# Sequence changes in a nanobody against a bacterial adenylyltransferase

The target was probable nicotinate-nucleotide adenylyltransferase from *Bacillus cereus*, and the binder was a nanobody; residues are numbered sequentially along each chain shown.

Target sequence: MRKIGIIGGTFDPPHYGHLLIANEVYHALNLEEVWFLPNQIPPHKQGRNITSVESRLQMLELATEAEEHFSICLEELSRKGPSYTYDTMLQLTKKYPDVQFHFIIGGDMVEYLPKWYNIEALLDLVTFVGVARPGYTLHTPYPITTVEIPEFAVSSSLLRERYKEKKTCKYLLPEKVQVYIERNGLYES

Starting nanobody sequence: EVQLVESGGGVVQPGGSLRLSCAASGSLSSLSDLAWYRQAPGKQRELVALIEPDGTITSADSVKGRFTISRVNAKDTVYLQMNSLRPEDTALYYCYMYLEFDLFPLGYWGQGTLVTVSS

Predicted starting complex, target first:
């Protein structure tokens, strides 16, 4: 069985927290690859300053291009509207029957696992990997693998706010992504 | 898993009022964005009103002044008060809940409740 990690998000923008998690889990679990799975932006956030799918894909490409073991999975973007994770993983497991998917989630999401659509069936499709700060234990009744990672408290929403306030984002996300954001006027309002 | 159940739809005369409710089968997170959408036959689904965790409200121009979204977290319920209804408000109305996580945000749709405005 090929072991492949899945890390999802809107990647709006992608940042070093995403790359750190992907790289740490890749090494800790001896994965073959990590696939970055961009989600659709939810319909209620579609407005004047919504980042296009094209822009998010370009930024994600720029963020991951230096790493041969990182790939972009377009499964959710090839469909209209938001997708439930169960539906996405059901399709991926059918397409790649020789793959054991390792589904990477933040420690802040572990308490929300019971709220996921069709979570019991999803547990049969993937191995969940919860990332935790060193010395912390993730508590859940569900079977998950824990990987400790260095703490990096950056989120896409934090970065969007910093760009709006014209604060520096240097060292929080890859330089090529920063250049792209600035050249395209993203997140200015 | 969360299920959102809308109610309060029905047939009403132009100029009338309806109040839509959306109840979650689990608890609503006080950190969620909550919205009402509508879809008329042959049209795309469109945002009607949004309420954010901090109480910020956004409404479509076509319903401003007539529709009011509200939330009561203690009841796990979001409401849409619809006044001065017009035939063009006829649509299937959907509740939507969204939790923004940096990894894998969670979004949920209700099944919808039909509103018909006709004489």
């Amino acid at each position: 069985m090929r072991k492949i990690g899945i890390i999802g998000g809107t990647f709006d923008p992608p940042h070093y927290g995403h790359l750190l998690i992907a790289n740490e889990v890749y090494h800790a679990l001896n994965l073959e690859e990590v696939w970055f799975l961009p989600n659709q932006i939810p319909p209620h956030k579609q407005g004047r300053n919504i980042t296009s799918v094209e822009s998010r894909l370009q930024m994600l490409e720029l963020a991951t291009e230096a790493e041969e073991h990182f790939s972009i999975c377009l499964e959710e973007l090839s469909r209209k509207g938001p997708s439930y994770t169960y539906d996405t993983m059901l399709q991926l497991t059918k397409k790649y029957p020789d793959v054991q998917f390792h589904f990477i989630i933040g420690g802040d999401m572990v308490e929300y696992l019971p709220k996921w659509y069709n979570i019991e069936a999803l547990l049969d499709l993937v191995t969940f990997v919860g990332v935790a700060r060193p010395g912390y234990t993730l508590h859940t009744p569900y079977p998950i693998t824990t990987v400790e990672i260095p703490e990096f408290a950056v989120s896409s929403s934090l970065l969007r706010e910093r760009y709006k306030e014209k604060k520096t984002c240097k060292y929080l996300l890859p330089e090529k992504v920063q250049v792209y954001i600035e050249r395209n006027g993203l997140y200015e309002s | 898993e969360v299920q959102l159940v809308e109610s309060g739809g029905g047939v009403v005369q132009p100029g009338g009022s309806l109040r839509l409710s959306c109840a979650a089968s689990g608890s609503l997170s006080s950190l969620s964005d909550l919205a009402w959408y509508r879809q008329a036959p042959g049209k795309q689904r469109e945002l009607v009103a949004l309420i954010e965790p901090d109480g910020t409200i956004t409404s479509a121009d076509s319903v401003k002044g007539r529709f009011t979204i509200s939330r009561v977290n203690a009841k796990d319920t979001v409401y849409l008060q619809m006044n001065s209804l017009r035939p063009e408000d006829t649509a299937l109305y959907y509740c939507y809940m969204y939790l923004e996580f940096d990894l894998f945000p969670l979004g949920y749709w209700g099944q919808g409740t039909l509103v018909t405005v006709s004489s």

All structures and outcomes described here were computed; none of the binding was measured in the laboratory.

## 1. Y96E

The first design carried one substitution, Y96E, in the third binding loop (CDR3). In the starting nanobody, which served as the first current lead, Y96 lay against P42, P43 and H44 of the target.

The design scored level with the current lead, which was kept. The new E96 gave up the packing of the aromatic ring and formed a hydrogen bond to the target's H44 instead. Nearby, the binder's Y37 also bonded to H44, while W109 reached P82. A polar contact had probably compensated for the lost ring.

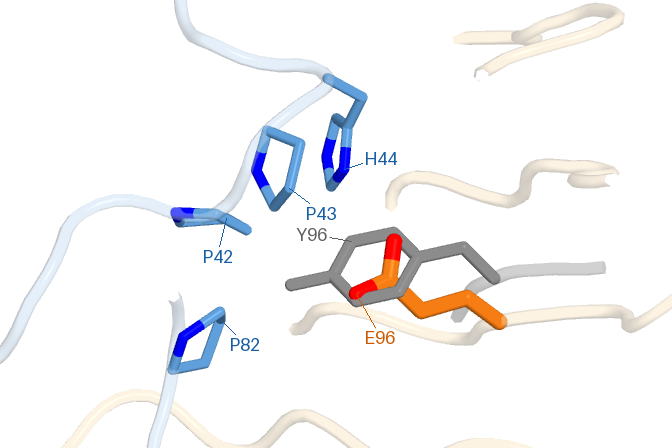
Close-up of Y96E near target residues P42, P43, H44 and P82, with the old side chain in gray, the new one in orange and the target's residues in blue. The close-ups each come from a single predicted structure, whose polar contacts are dashed; the text counts only contacts that most of the models share.

## 2. D102T, L103A and L106F

Three CDR3 substitutions were made together. In the current lead, D102 hydrogen-bonded to the target's H15, H18 and S156 and also lay against H18 and S155. L103 was buried against I7 and I105, and L106 rested on W116.

This design scored below the current lead and was not carried forward. The model did not settle on a reliable placement for the new side chains, so their contacts could not be compared. D102T removed a negative charge beside two histidines and L103A removed hydrophobic bulk; either may have contributed, but the combination does not show which mattered.

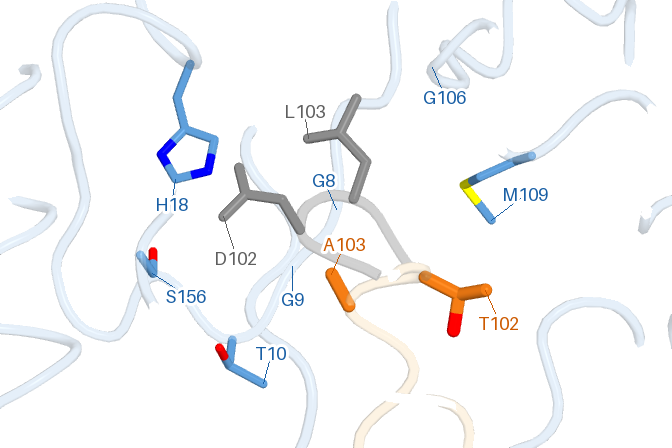
Close-up of D102T and L103A, laid onto the earlier design's pose, near target residues G8, T10, H18, M109 and S156.

## 3. D102N

Here D102N was the only substitution. The aspartate it replaced made the same set of contacts with the target's H15, H18, S155 and S156, including a side-chain hydrogen bond to the backbone of S156.

The design scored below the current lead, which stayed in place. N102 had no dependable modelled position, so no new contacts can be described. Asparagine is close to aspartate in size but carries no charge, which suggests that the negative charge itself was useful beside H15 and H18.

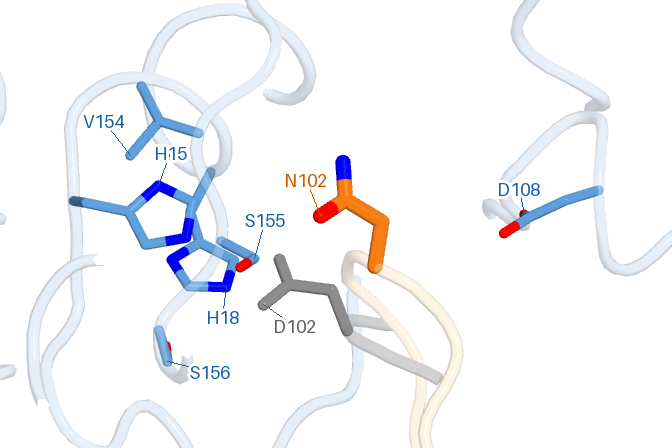
Close-up of D102N near target residues H15, H18, S155 and S156.

## 4. Y98M, F104H and Y108F

These three substitutions were also in CDR3. Y98 had lain against the target's P42, H44 and K45. F104 had packed on I7, G8, L37, F103 and M109, with a backbone-to-backbone hydrogen bond to G8. Y108 had packed on Y84, and its side chain had bonded to the backbone of K115.

The combination scored level with the current lead and was not adopted. M98 kept P42 and H44 but lost K45. H104 bonded to T85 and rested on M109 and W116, while F108 moved its packing to K115. L103 of the binder gained contacts with G9 and I21. Gains and losses may have cancelled, but the individual effects remain unresolved.

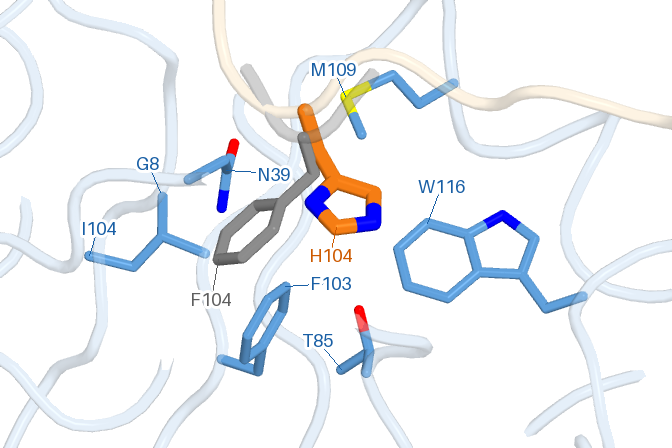
Close-up of F104H near target residues G8, T85, F103, M109 and W116.

## 5. D33N, Y96Q and F101G

This design changed D33 in the first binding loop (CDR1) along with Y96 and F101 in CDR3. D33 had bonded to the target's H44 and formed a salt bridge with K45. Y96 had covered P42, P43 and H44, and F101 had packed on D108, M109 and Y112.

The design scored below the current lead, which was retained. None of the three new residues had a trustworthy modelled placement. F101G eliminated an entire aromatic side chain, and D33N removed the charge facing K45. Both are plausible causes, though neither was isolated.

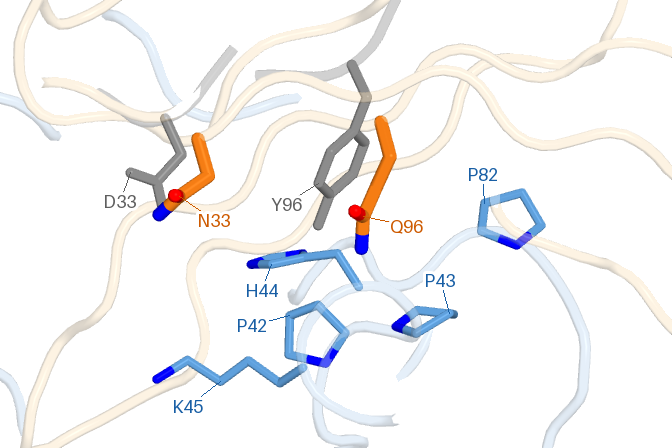
Close-up of Y96Q and D33N near target residues P42, P43, H44, K45 and P82.

## 6. Y96V and Y98F

Two neighboring CDR3 tyrosines were replaced. Y96 had lain over the target's P42, P43 and H44, and Y98 over P42, H44 and K45.

The pair scored below the current lead and was set aside. The positions of V96 and F98 were too uncertain to compare contacts. Loss of the ring at 96 is not a sufficient explanation, because Y96E had held level without one. The pair leaves the cause open.

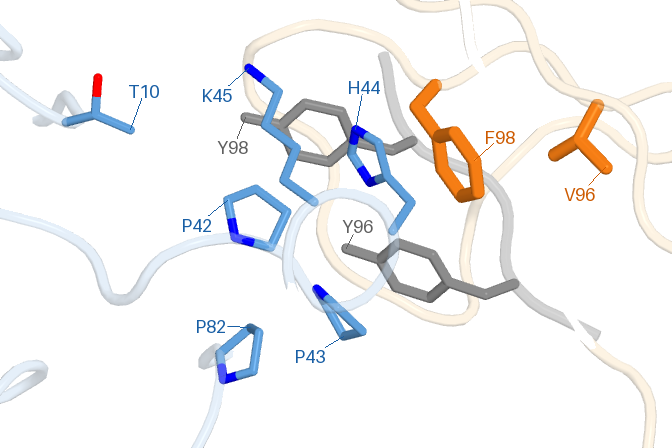
Close-up of Y98F and Y96V near target residues P42, P43, H44, K45 and P82.

## 7. F101L, L103R and Y108D

Three CDR3 positions changed together. F101 had packed on the target's D108, M109 and Y112, and L103 on I7 and I105. Y108 had touched Y84 and bonded through its side chain to the backbone of K115.

The design scored below the current lead, which did not change. The modelled interface was too uncertain to assign new contacts. L103R placed a positive charge where a hydrophobic side chain had met two isoleucines, a likely mismatch, although the other two substitutions may also have contributed.

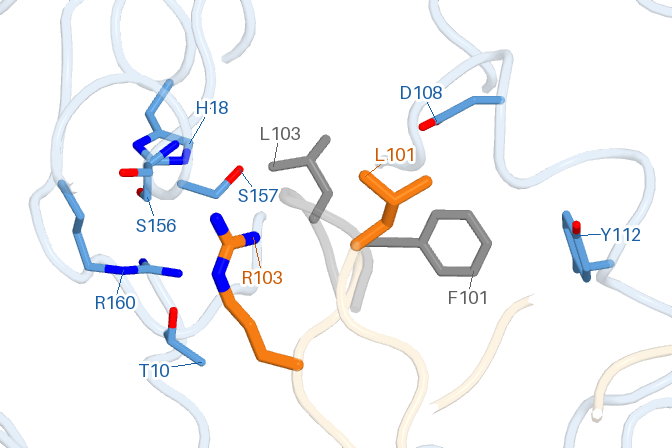
Close-up of L103R and F101L, laid onto the earlier design's pose, near target residues T10, H18, D108, Y112 and R160.

## 8. D102T

D102T was now tested alone. The original aspartate still bonded to the target's H15, H18 and S156 and packed on H18 and S155.

The single substitution scored below the current lead, so D102 was kept. T102 had no reliable modelled position. Threonine can form hydrogen bonds but is uncharged, as is asparagine; the two single substitutions together support the inference that this site favored a negative charge.

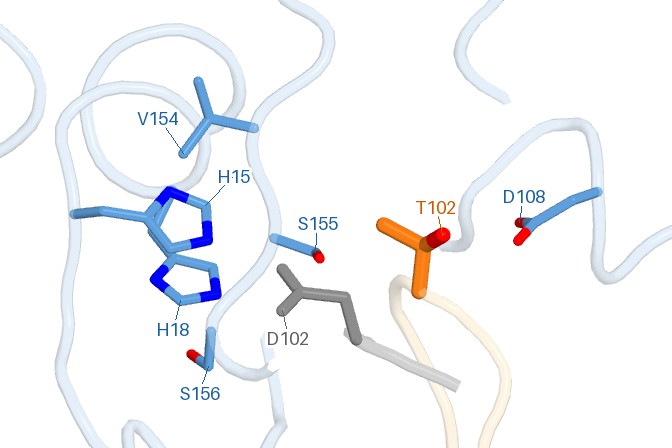
Close-up of D102T, laid onto the earlier design's pose, near target residues H15, H18, S155 and S156.

## 9. F104V and G107H

This design paired two CDR3 substitutions. F104 had packed on the target's I7, G8, L37, F103 and M109 and shared a backbone-to-backbone hydrogen bond with G8. G107, which has no side chain, had only grazed Y84.

The pair scored above the current lead and replaced it. V104 made a smaller set of contacts, with G8, F103 and W116. H107 packed on P82, S83 and Y84 and bonded to the backbone of S83. Elsewhere, L103 gained G9 and I21, whereas E100 lost its salt bridge with K45. The new side chain at 107 probably helped by covering more of the target, but its effect was not separated from that of F104V.

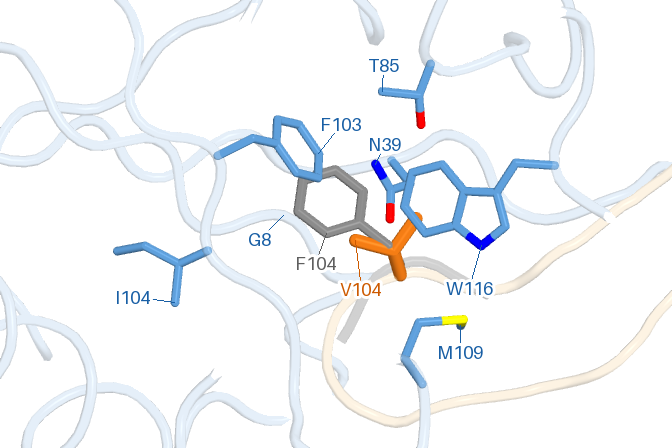
Close-up of F104V near target residues G8, T85, F103, M109 and W116.

## 10. Y108E

Y108E was introduced into the new lead. There, Y108 no longer packed on the target's Y84 but still bonded through its side chain to the backbone of K115.

The design scored above the current lead and became the lead in turn. E108 packed on Y84 and gave up the bond to K115. L106 of the binder gained a contact with K115 but lost one with M109, and L103 lost I21. Contacts were exchanged rather than clearly added, so they do not explain the improvement.

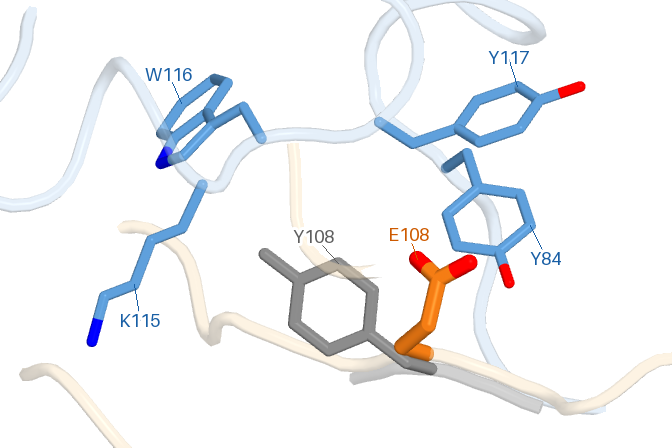
Close-up of Y108E near target residues Y84, K115, W116 and Y117.

## 11. D33E, L103G and L106T

One CDR1 and two CDR3 substitutions were combined. D33 bonded to the target's H44 and formed a salt bridge with K45. L103 packed on I7 and I105, and L106 on Y112, K115 and W116.

The design scored far below the current lead, which remained unchanged. No new contact could be assigned with confidence. L103G and L106T both reduced hydrophobic bulk at the interface, a likely source of the large loss. D33E preserved the charge but lengthened the side chain, and its own effect is unknown.

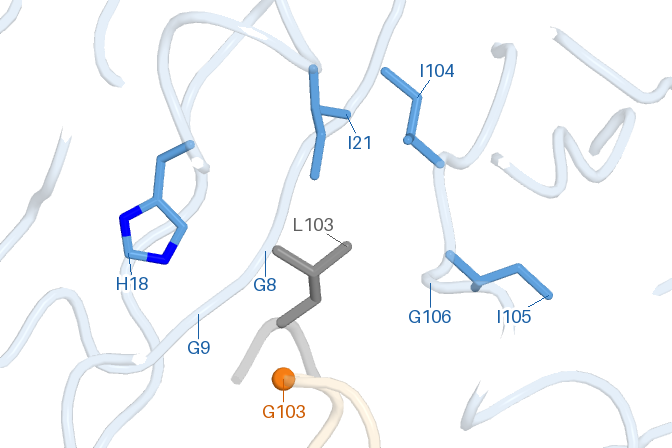
Close-up of L103G, laid onto the earlier design's pose, near target residues G8, H18, I21, I104 and I105.

## 12. D54S, D102E and P105S

D54, in the second binding loop (CDR2), had no steady contact with the target. D102 retained its bonds to H15, H18 and S156 and its packing on H18 and S155. P105, in CDR3, only brushed N39.

Together the substitutions scored above the current lead, and all three were carried forward. E102 reproduced every listed contact of D102, in keeping with a preference for negative charge there. S54 still had no steady contact, and S105 still only brushed N39. L28 gained Y112 and K115, while Y98 exchanged H44 for P82. The share owed to each substitution is unknown.

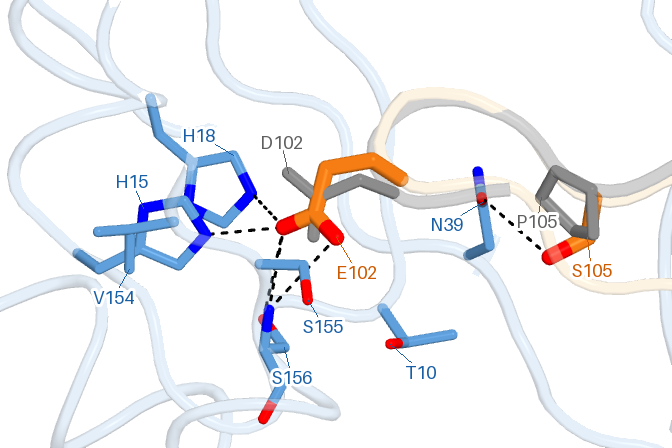
Close-up of D102E and P105S near target residues T10, H15, H18, N39 and S156.

## 13. T58V and S105N

This pair changed T58 in CDR2, which lay at the edge of the target's R48, and S105 in CDR3, which made slight contact with N39.

The design scored level with the current lead and was not adopted. V58 remained at the edge of R48. N105 formed hydrogen bonds to T10 and N39, but E100 of the binder lost its packing on T10. That exchange may explain why the added bonds brought no overall gain.

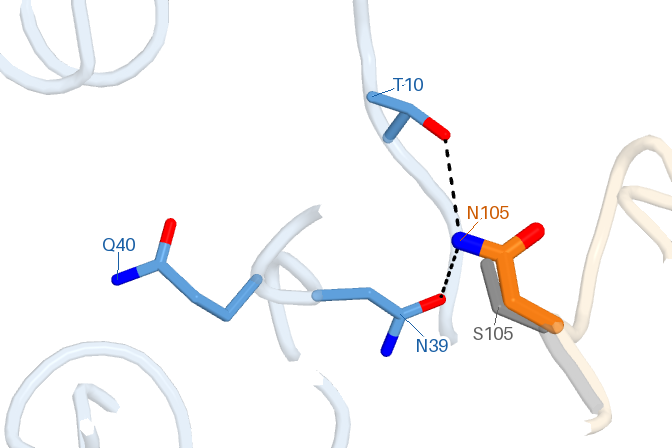
Close-up of S105N near target residues T10, N39 and Q40.

## 14. D33Y and L106I

D33 in CDR1 bonded to the target's H44 and formed a salt bridge with K45. L106 in CDR3 packed on W116. Both were substituted.

The design scored below the current lead, which was kept. Y33 packed on H44 but made no salt bridge with K45. I106 reached M109 and K115 as well as W116. L28 lost its contacts with Y112 and K115, although E100 gained a salt bridge with K45. The missing charge at 33 may have weighed against the design, but the pair does not isolate it.

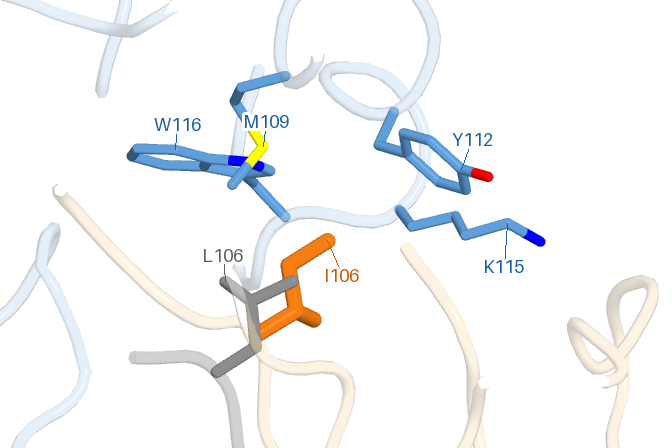
Close-up of L106I near target residues M109, Y112, K115 and W116.

## 15. L31I

L31I was a single substitution in CDR1. L31 had no steady contact with the target.

It scored level with the current lead, and L31 was retained. I31 came only to the edge of the target's Y112, while L103 regained I21. Leucine and isoleucine are similar in size and equally nonpolar, so a small effect at this marginal position is unsurprising.

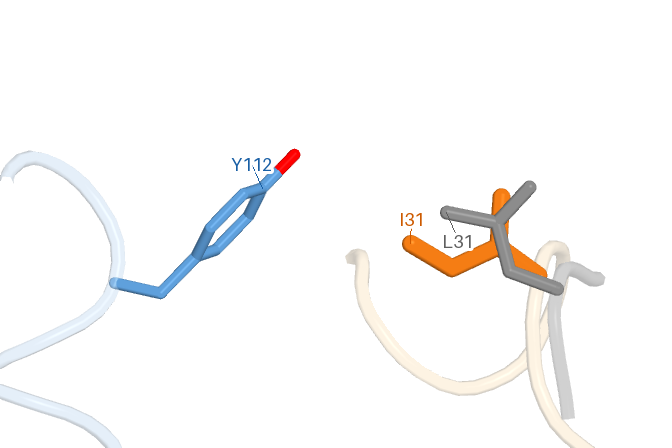
Close-up of L31I near target residue Y112.

## 16. L28I and S105D

L28 in CDR1 packed on the target's Y112 and K115, and S105 in CDR3 lay at the margin of N39. Both were replaced.

The design scored below the current lead and was not carried forward. I28 kept Y112 but lost K115. D105 made only slight contact with T10 and N39. E100 gained a salt bridge with R160 but lost its bond to T10, and Y37 lost its bond to H44. These mixed changes do not identify a single cause.

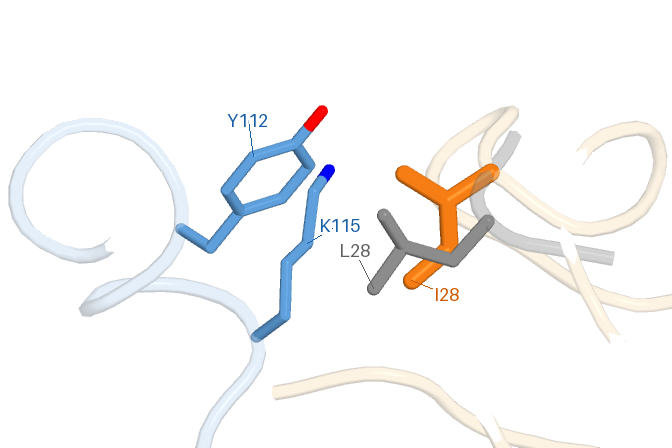
Close-up of L28I near target residues Y112 and K115.

## The final design

The best design overall was the one from section 12. It combined D54S, D102E, F104V, P105S, G107H and Y108E, and scored far above the starting nanobody. Its modelled interface carried moderate confidence.

Final nanobody sequence: EVQLVESGGGVVQPGGSLRLSCAASGSLSSLSDLAWYRQAPGKQRELVALIEPSGTITSADSVKGRFTISRVNAKDTVYLQMNSLRPEDTALYYCYMYLEFELVSLHEWGQGTLVTVSS

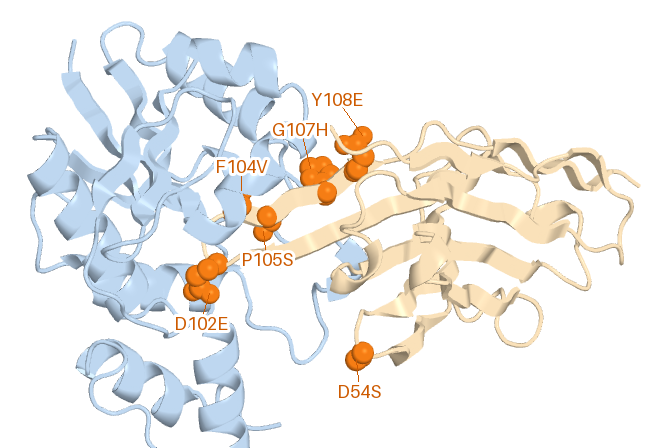
The whole final complex, with the target in pale blue, the binder in pale orange and the side chains that differ from the start shown as orange spheres.

## What this target wants from a binder

The predictions favor a negatively charged side chain at binder position 102, facing the target's H15, H18 and S156. Asparagine and threonine each scored below aspartate when tested alone. Glutamate kept aspartate's contacts in a better-scoring combination, so it appears suitable, though not proven superior.

They also favor keeping hydrophobic side chains at 101, 103 and 106, against M109 and Y112, I7 and I105, and W116 respectively. Every design that altered these positions scored lower, but always with other substitutions present. Glycine at 101 or 103 and arginine at 103 are therefore best avoided, with the individual penalties still uncertain.

Aspartate at 33 is the cautious choice opposite H44 and K45, since asparagine, glutamate and tyrosine appeared only in lower-scoring combinations. Position 96 looks more tolerant: glutamate alone matched tyrosine.

Near P82, S83 and Y84, histidine at 107 and glutamate at 108 are favored. The glutamate was supported by a single substitution, whereas the histidine arrived with F104V. Finally, extra polar contacts around T10 and N39 should not be assumed to help: asparagine at 105 added hydrogen bonds without raising the score of its design.